# Variants of a minibinder against a MIP18 family-like protein

The target was the MIP18 family-like domain-containing protein from Metakinetoplastina.

Target sequence: MIDFYTAEDVFYELSTIRDPEKRSYTLADLGVVAQDRCSIEYDQYHSDSLAGDGGKSVSGAPTPKRIAVVTVVLKPTVQHCSLMALICLCVYAKLKEALPPRMCDWKIDIKLVDGSHLQQRELEKQISDKERVAAALENETLIMEMDRLMNPDAE

Starting binder sequence: GPEEEFRAFAEFLVRLLKEMREAAERGMVPELDPSMFFAEKMYRKLKSNPEVAANYLAVKRAIRANQ

Predicted starting complex, target first:
């Protein structure tokens, strides 16, 4: 039934997250997320293994699960936004909730527009650390605030 | 047991999502509808079921197309 998950689907899921400072505005309203800064690259492994193998094709082998990389490049409203880590966590959590796990082996890559934040490299490093993210998501106070931003009508 | 309950819920959710997709395609906006709230909560638990995932995405796309 599902052909492919698209960058538009990614943007739609993220477009309703509320800004933690300006709660009446969404991340899309403030330009923090944008459709042209969401992308999905699907692994072309299946095609390459058939076309480029030169007689080393593996007949009868199980097809590997597809790998897909979802990339979201966020643009902070100001270079010194102290809540940017919280925004990155909300984006990550929203994607983990939305992406269908049986379609692909999903990789989530969250970046900032180059030069857009004073702590860009540290933020990108922290959000890429799955164990640090998992530990943060065990903090009940943080989860409650994230829920308010991700699901404002559920409160 | 719990596996049987999740299977039954998944089958029910798929049927509900198909009806919601048809409604959304007719321009009915179910986002404030109690059934959409229920479907989203159930999706979080059942999204490993490929038929659930396919139908949930179809509903979301149909709503988006009619906004």

All structures and binding outcomes were computed, and none were measured.

## Round 1

R44M + K60A was predicted to bind worse than the starting design, which served as the first template. Binder Arg44, in helix 2, had formed a salt bridge with target Glu97 and a hydrogen bond to Asn151. Binder Lys60, in helix 3, had rested against target Tyr12 and paired with Glu13. The variant could not be placed reliably, plausibly because neither replacement could balance those acidic groups.

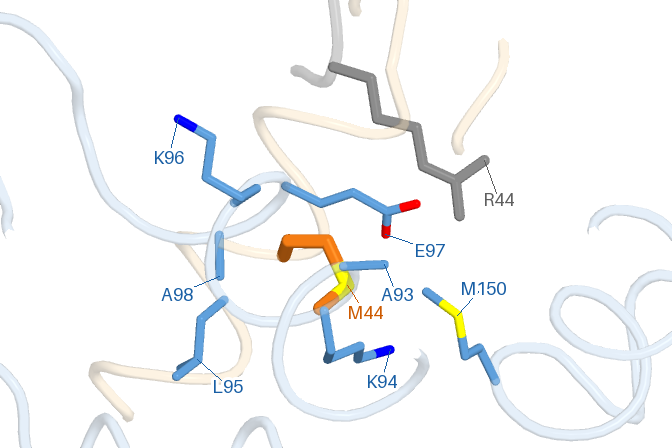
R44M overlaid on the template's pose near target Glu97, with the old side chain in gray, the new one in orange and target residues in blue. Throughout, dashed lines are the polar contacts of just the one model drawn; the description keeps to bonds found in a majority of the models.

## Round 2

In silico, A23K + S48D lowered affinity for the target. Binder Ala23, in helix 1, had made no consistent contact, and its loop residue Ser48 had only grazed target Pro101 and Arg102. No dependable binding mode emerged, and these sparse contacts did not explain the decline.

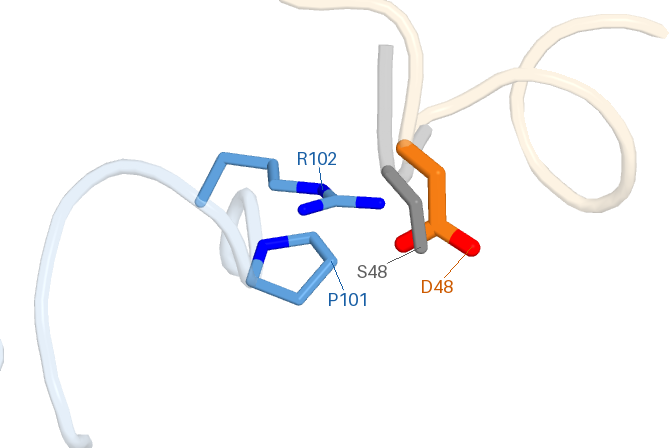
S48D beside target Pro101 and Arg102.

## Round 3

P50Q + K60W made the design a poorer predicted binder. Its Pro50, in helix 3, had lightly touched target Arg102, while its Lys60 had engaged target Tyr12 and Glu13. The variant's placement was uncertain. A bulky, neutral tryptophan could not preserve the lysine's salt bridge, which offered one possible cause.

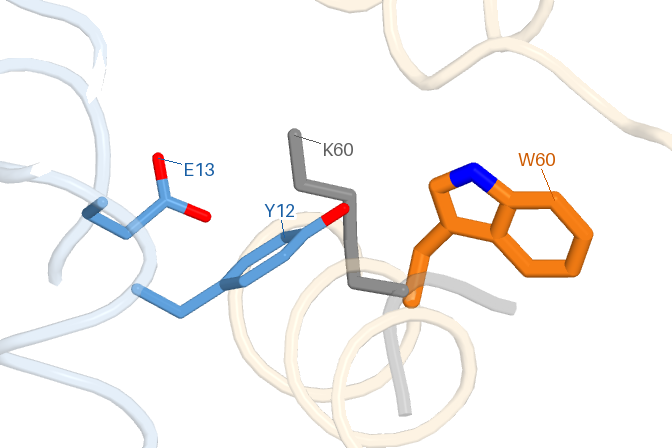
K60W overlaid on the template's pose, with target Tyr12 and Glu13.

## Round 4

Against the template, E40R + P50D gave better predicted binding. Binder Glu40, in helix 2, had only brushed target Lys94, whereas Arg40 lay against target Glu97 and Asn151 and formed a salt bridge with Glu97. Binder Asp50 replaced the proline's marginal contact with packing and a salt bridge to target Arg102. Binder Arg44 also gained packing against target Glu97 but lost its hydrogen bond to Asn151.

Each new side chain met an opposite charge, so either or both could have helped. This variant became the template.

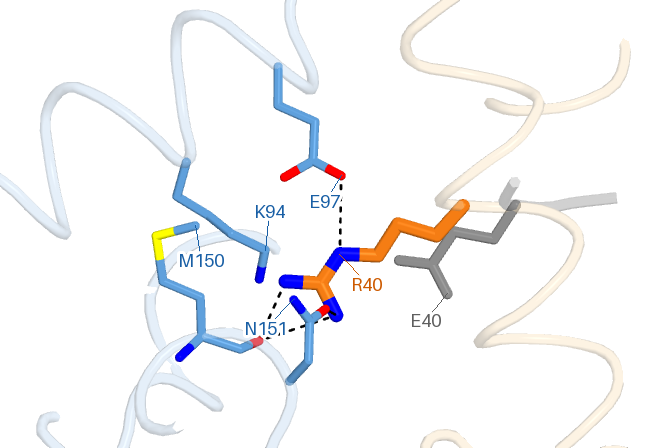
E40R among target Lys94, Glu97, Met150 and Asn151.

## Round 5

R40S + R64N was computed to lower affinity sharply. It removed binder Arg40 from target Glu97 and Asn151, together with binder Arg64, which had reached from helix 3 to target Glu8, Asp9 and Tyr12 and paired with both acids. No reliable complex was obtained. The shorter, neutral replacements probably lacked the reach and charge to maintain these interactions.

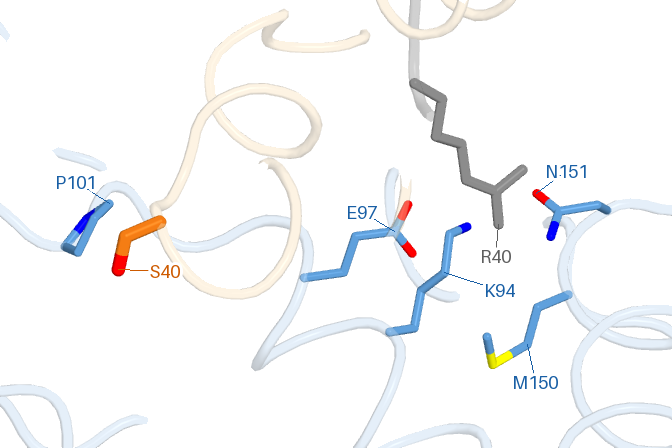
R40S overlaid on the template's pose, near target Glu97 and Asn151.

## Round 6

R44K + S48D left the design's predicted binding about the same. Binder Lys44 kept the arginine's packing and salt bridge with target Glu97, but not its bridge to Asp147. Binder Asp48 gained a backbone hydrogen bond with target Arg102, while binder Lys47 lost its packing against target Glu97. Gains and losses may have cancelled, and the template was retained.

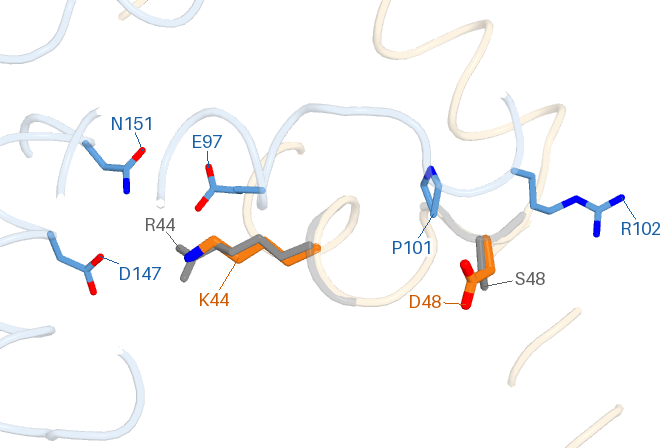
R44K + S48D with target Glu97, Pro101, Arg102 and Asp147.

## Round 7

Relative to the template, D50P + R61Y was predicted to bind far worse. Restoring proline removed the binder's charged partner for target Arg102. Binder Arg61, in helix 3, had bridged target Asp3 and Asp9 and donated a hydrogen bond to the backbone of Phe4. Tyrosine offered no positive charge to this acidic patch. The variant had no well-defined pose, and either loss could have contributed.

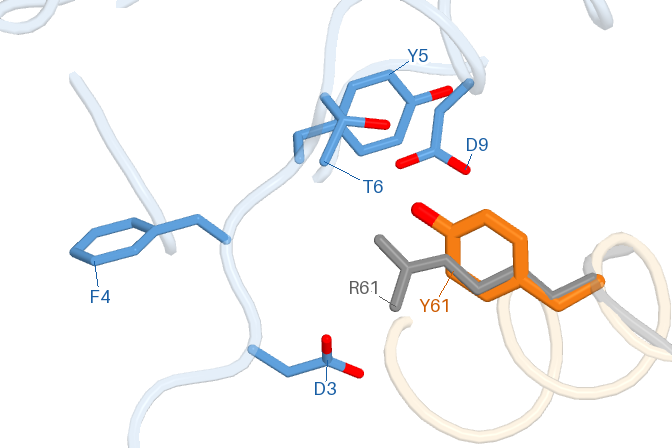
R61Y overlaid on the template's pose, with target Asp3, Phe4 and Asp9.

## Round 8

In silico, D33K + F37I raised affinity for the target. Both changes lay in binder helix 2. Asp33 had lacked a steady partner, whereas Lys33 just reached target Asp153. Binder Phe37 had rested on target Asn151 and Ala154, while the smaller Ile37 only skimmed Asp153 and Ala154. Binder Lys47 lost its packing against target Glu97.

The contacts alone did not explain the gain, although a positive charge may have suited the target's acidic C-terminal end. Both changes were carried forward.

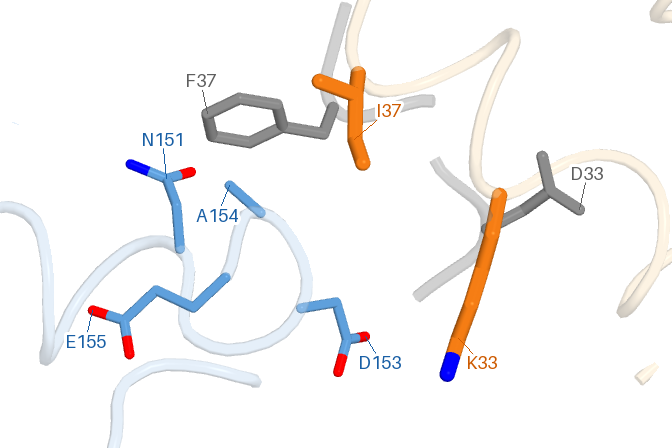
D33K + F37I beside target Asn151, Asp153, Ala154 and Glu155.

## Round 9

R44K + V59L made the design a better predicted binder. Its Lys44 still lay against target Glu97 but lacked the arginine's salt bridges to Glu97 and Asp147. At binder position 59, in helix 3, neither valine nor leucine consistently touched the target, so no new contact accounted for the result. Leucine's greater helix propensity may have helped, but its effect was not isolated. Both changes entered the template.

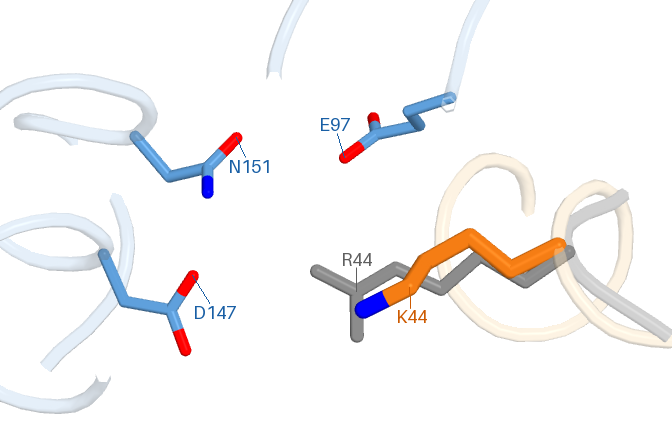
R44K with target Glu97, Asp147 and Asn151.

## Round 10

Compared with the new template, K44H + R61H was far worse in predicted binding. Binder Lys44 had contacted target Glu97, and binder Arg61 had engaged target Asp9 and the Phe4 backbone. The modelled complex became unreliable. Histidine, shorter and mostly uncharged at neutral pH, was presumably a poor substitute at one or both acidic sites.

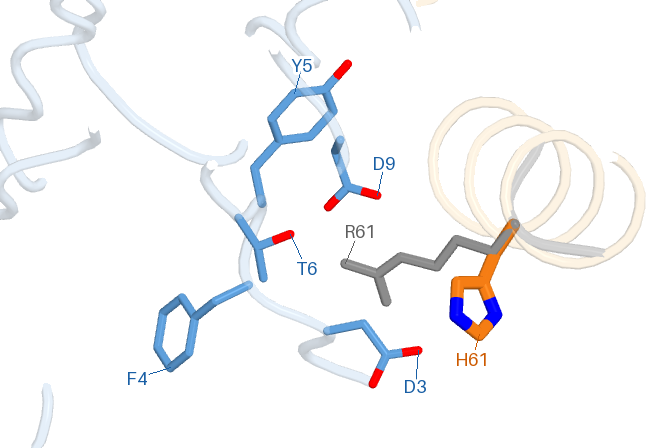
R61H overlaid on the template's pose, near target Asp3, Phe4 and Asp9.

## Round 11

K33Y + R64Y greatly lowered the computed affinity. Binder Tyr64 kept contact with target Tyr12 but lost the arginine's packing against Glu8 and its salt bridges to Glu8 and Asp9. Binder Tyr33 sat more fully against target Asp153 than lysine had. Elsewhere, binder Ala54 gained contact with target Ile2, and binder Arg40 lost its packing against target Asn151. The added packing apparently could not offset the lost charge pairs.

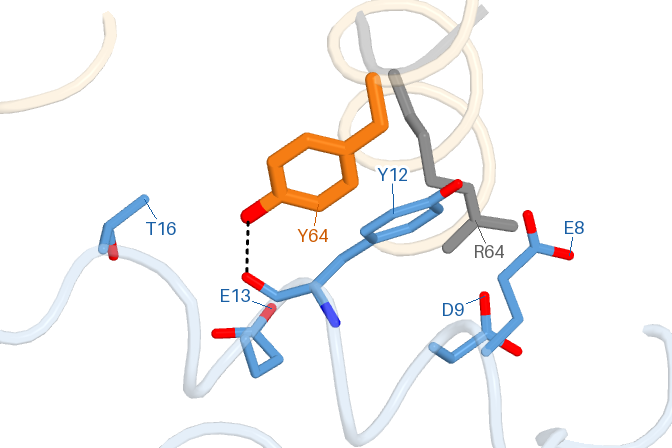
R64Y with target Glu8, Asp9 and Tyr12.

## Round 12

With R61M + R64M, the design was expected to bind far worse. The two binder arginines had shared target Asp9, with Arg61 also bonding to the target's Phe4 backbone and Arg64 engaging its Glu8 and Tyr12. No trustworthy pose remained. Because methionine is also long and flexible, the result suggested that this patch needed charge and hydrogen bonding as well as reach.

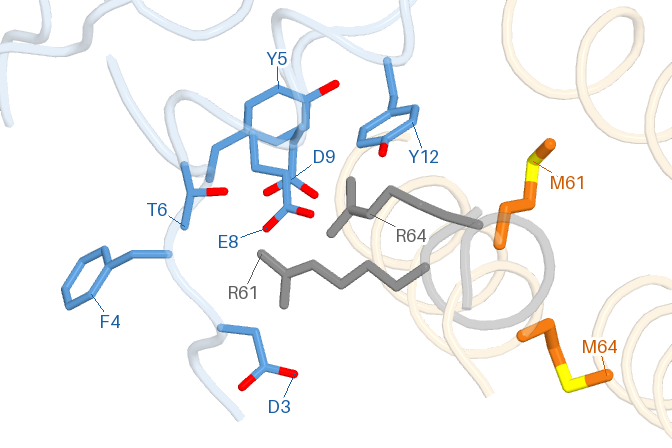
R61M + R64M overlaid on the template's pose, with target Phe4, Glu8, Asp9 and Tyr12.

## Round 13

Predicted binding for R40K + Y43H fell far below that of the template. There, binder Arg40 had bridged target Glu97 and Asp147 and hydrogen-bonded to Asn151. Binder Tyr43, in helix 2, had lain against target Ala98 and bonded to its backbone. The variant could not be positioned with confidence. Lysine kept the charge but may not have served several partners at once, and histidine may have fallen short of the backbone.

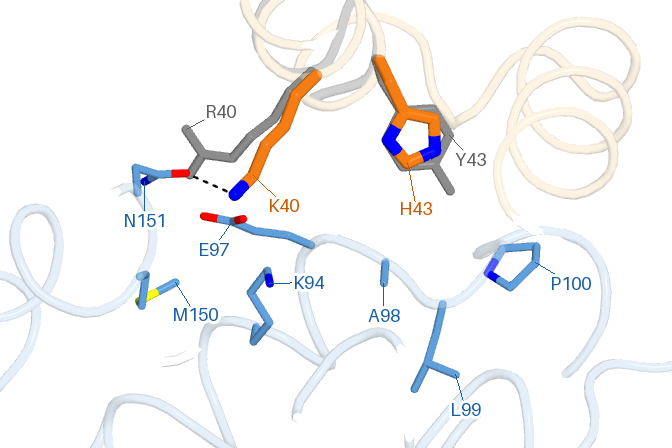
R40K + Y43H near target Glu97, Ala98 and Asn151.

## Round 14

In silico, Y43K + R64H caused a large drop in affinity. It removed the binder's aromatic ring and hydroxyl from target Ala98, along with the arginine that had engaged target Glu8, Asp9 and Tyr12. The binding mode was unresolved. A new positive charge on helix 2 did not appear to compensate for the lost interactions.

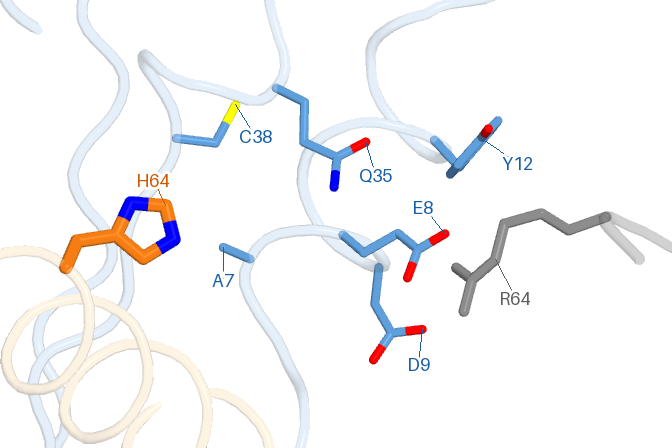
R64H overlaid on the template's pose, near target Glu8, Asp9 and Tyr12.

## Round 15

R40E + K47F made the design a much weaker predicted binder. Its loop residue Lys47 had hydrogen-bonded to the backbone of target Lys96 and Glu97 and rested on Pro101. Phenylalanine's side chain could not donate those bonds, and binder Glu40 returned a negative charge to the vicinity of target Glu97 and Asp147. Either effect might have explained why no convincing pose was found.

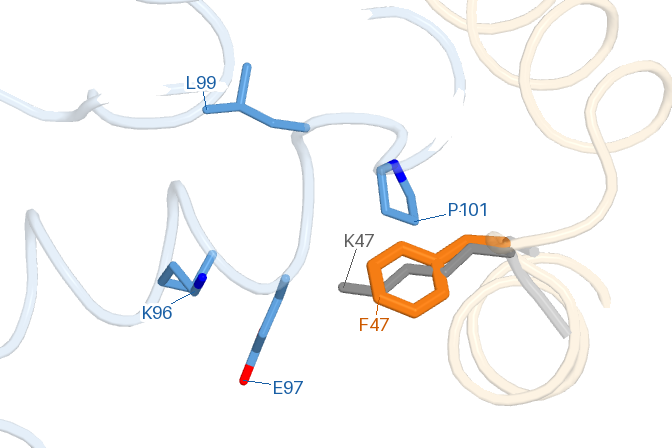
K47F with target Lys96, Glu97, Leu99 and Pro101.

## Round 16

Against the template, A54T + K60D gave far worse modelled binding. Binder Ala54, in helix 3, had scarcely touched target Met1, whereas binder Lys60 had formed a salt bridge with target Glu13. The variant's orientation was uncertain. Aspartate may have turned attraction into repulsion, and the branched threonine may also have suited the helix less well.

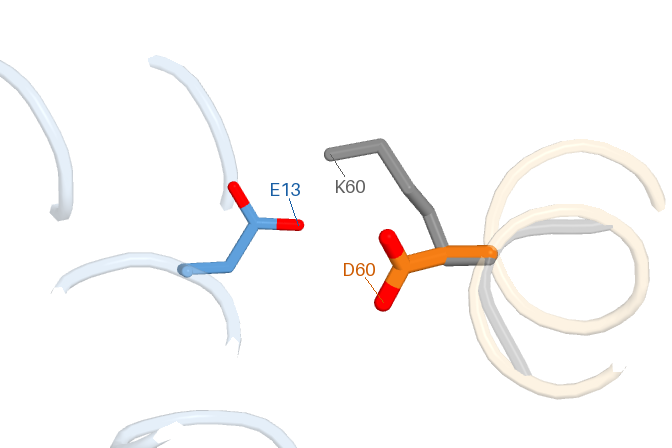
K60D overlaid on the template's pose, beside target Glu13.

## Round 17

A23K + S35E did not appreciably alter the computed affinity. Binder positions 23, in helix 1, and 35, in helix 2, made no persistent target contact before or after the changes. The new charges probably lay too far from the interface to matter in this template, and neither was kept.

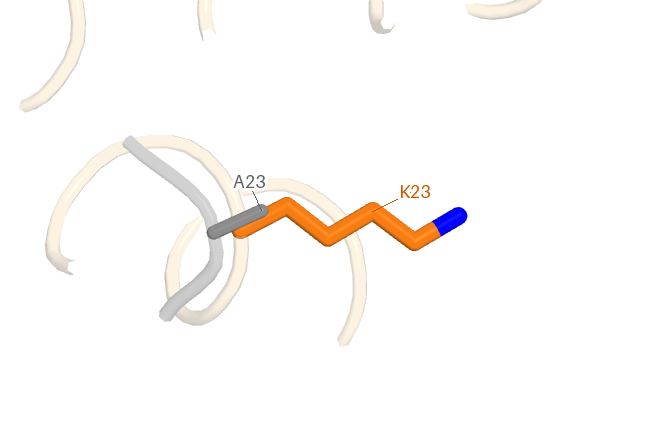
A23K, with no target residue close enough to be drawn.

## Round 18

With A54R + L57A, the design was predicted to bind far worse. Binder Leu57, in helix 3, had nestled against target Tyr5 and Asp9, while binder Ala54 had made only glancing contact with target Met1. No reliable arrangement was obtained. Alanine may have left a gap in the packing, or arginine may have crowded the target's N-terminus.

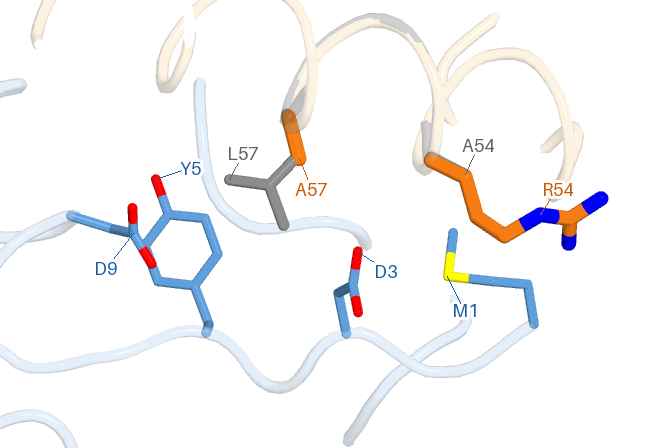
A54R + L57A overlaid on the template's pose, with target Met1, Asp3, Tyr5 and Asp9.

## Final design and target preferences

The best design was the template from round 9. It carried D33K + F37I + E40R + R44K + P50D + V59L, had a confidently modelled interface and was predicted to bind far better than the start.

Final binder sequence: GPEEEFRAFAEFLVRLLKEMREAAERGMVPELKPSMIFARKMYKKLKSNDEVAANYLALKRAIRANQ

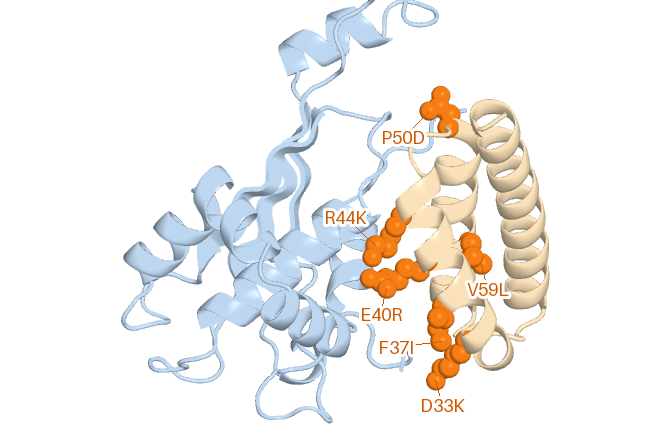
The whole final complex, with the target in pale blue, the binder in pale orange and side chains that differ from the start as orange spheres.

The predictions favored long, positively charged side chains facing two acidic patches on the target. At the first, binder helix 3 presented Lys60 to target Glu13, Arg61 to target Asp9 and the Phe4 backbone, and Arg64 to target Glu8, Asp9 and Tyr12. Binder Leu57 added hydrophobic packing against target Tyr5.

At the second, binder Arg40 engaged target Glu97, Asp147 and Asn151, while position 44 accommodated lysine or arginine. Nearby, the favored designs offered hydrogen-bond donors to the target backbone, with binder Tyr43 reaching Ala98 and binder Lys47 reaching Lys96 and Glu97. An acid at binder position 50 matched target Arg102, and the nonpolar binder Ile37 rested on target Ala154.

The predictions disfavored variants that removed or reversed the positive charge at binder positions 40, 60, 61 or 64, replaced Tyr43 or Lys47, or shortened Leu57. Because every round combined two changes, these preferences for individual positions remained inferences.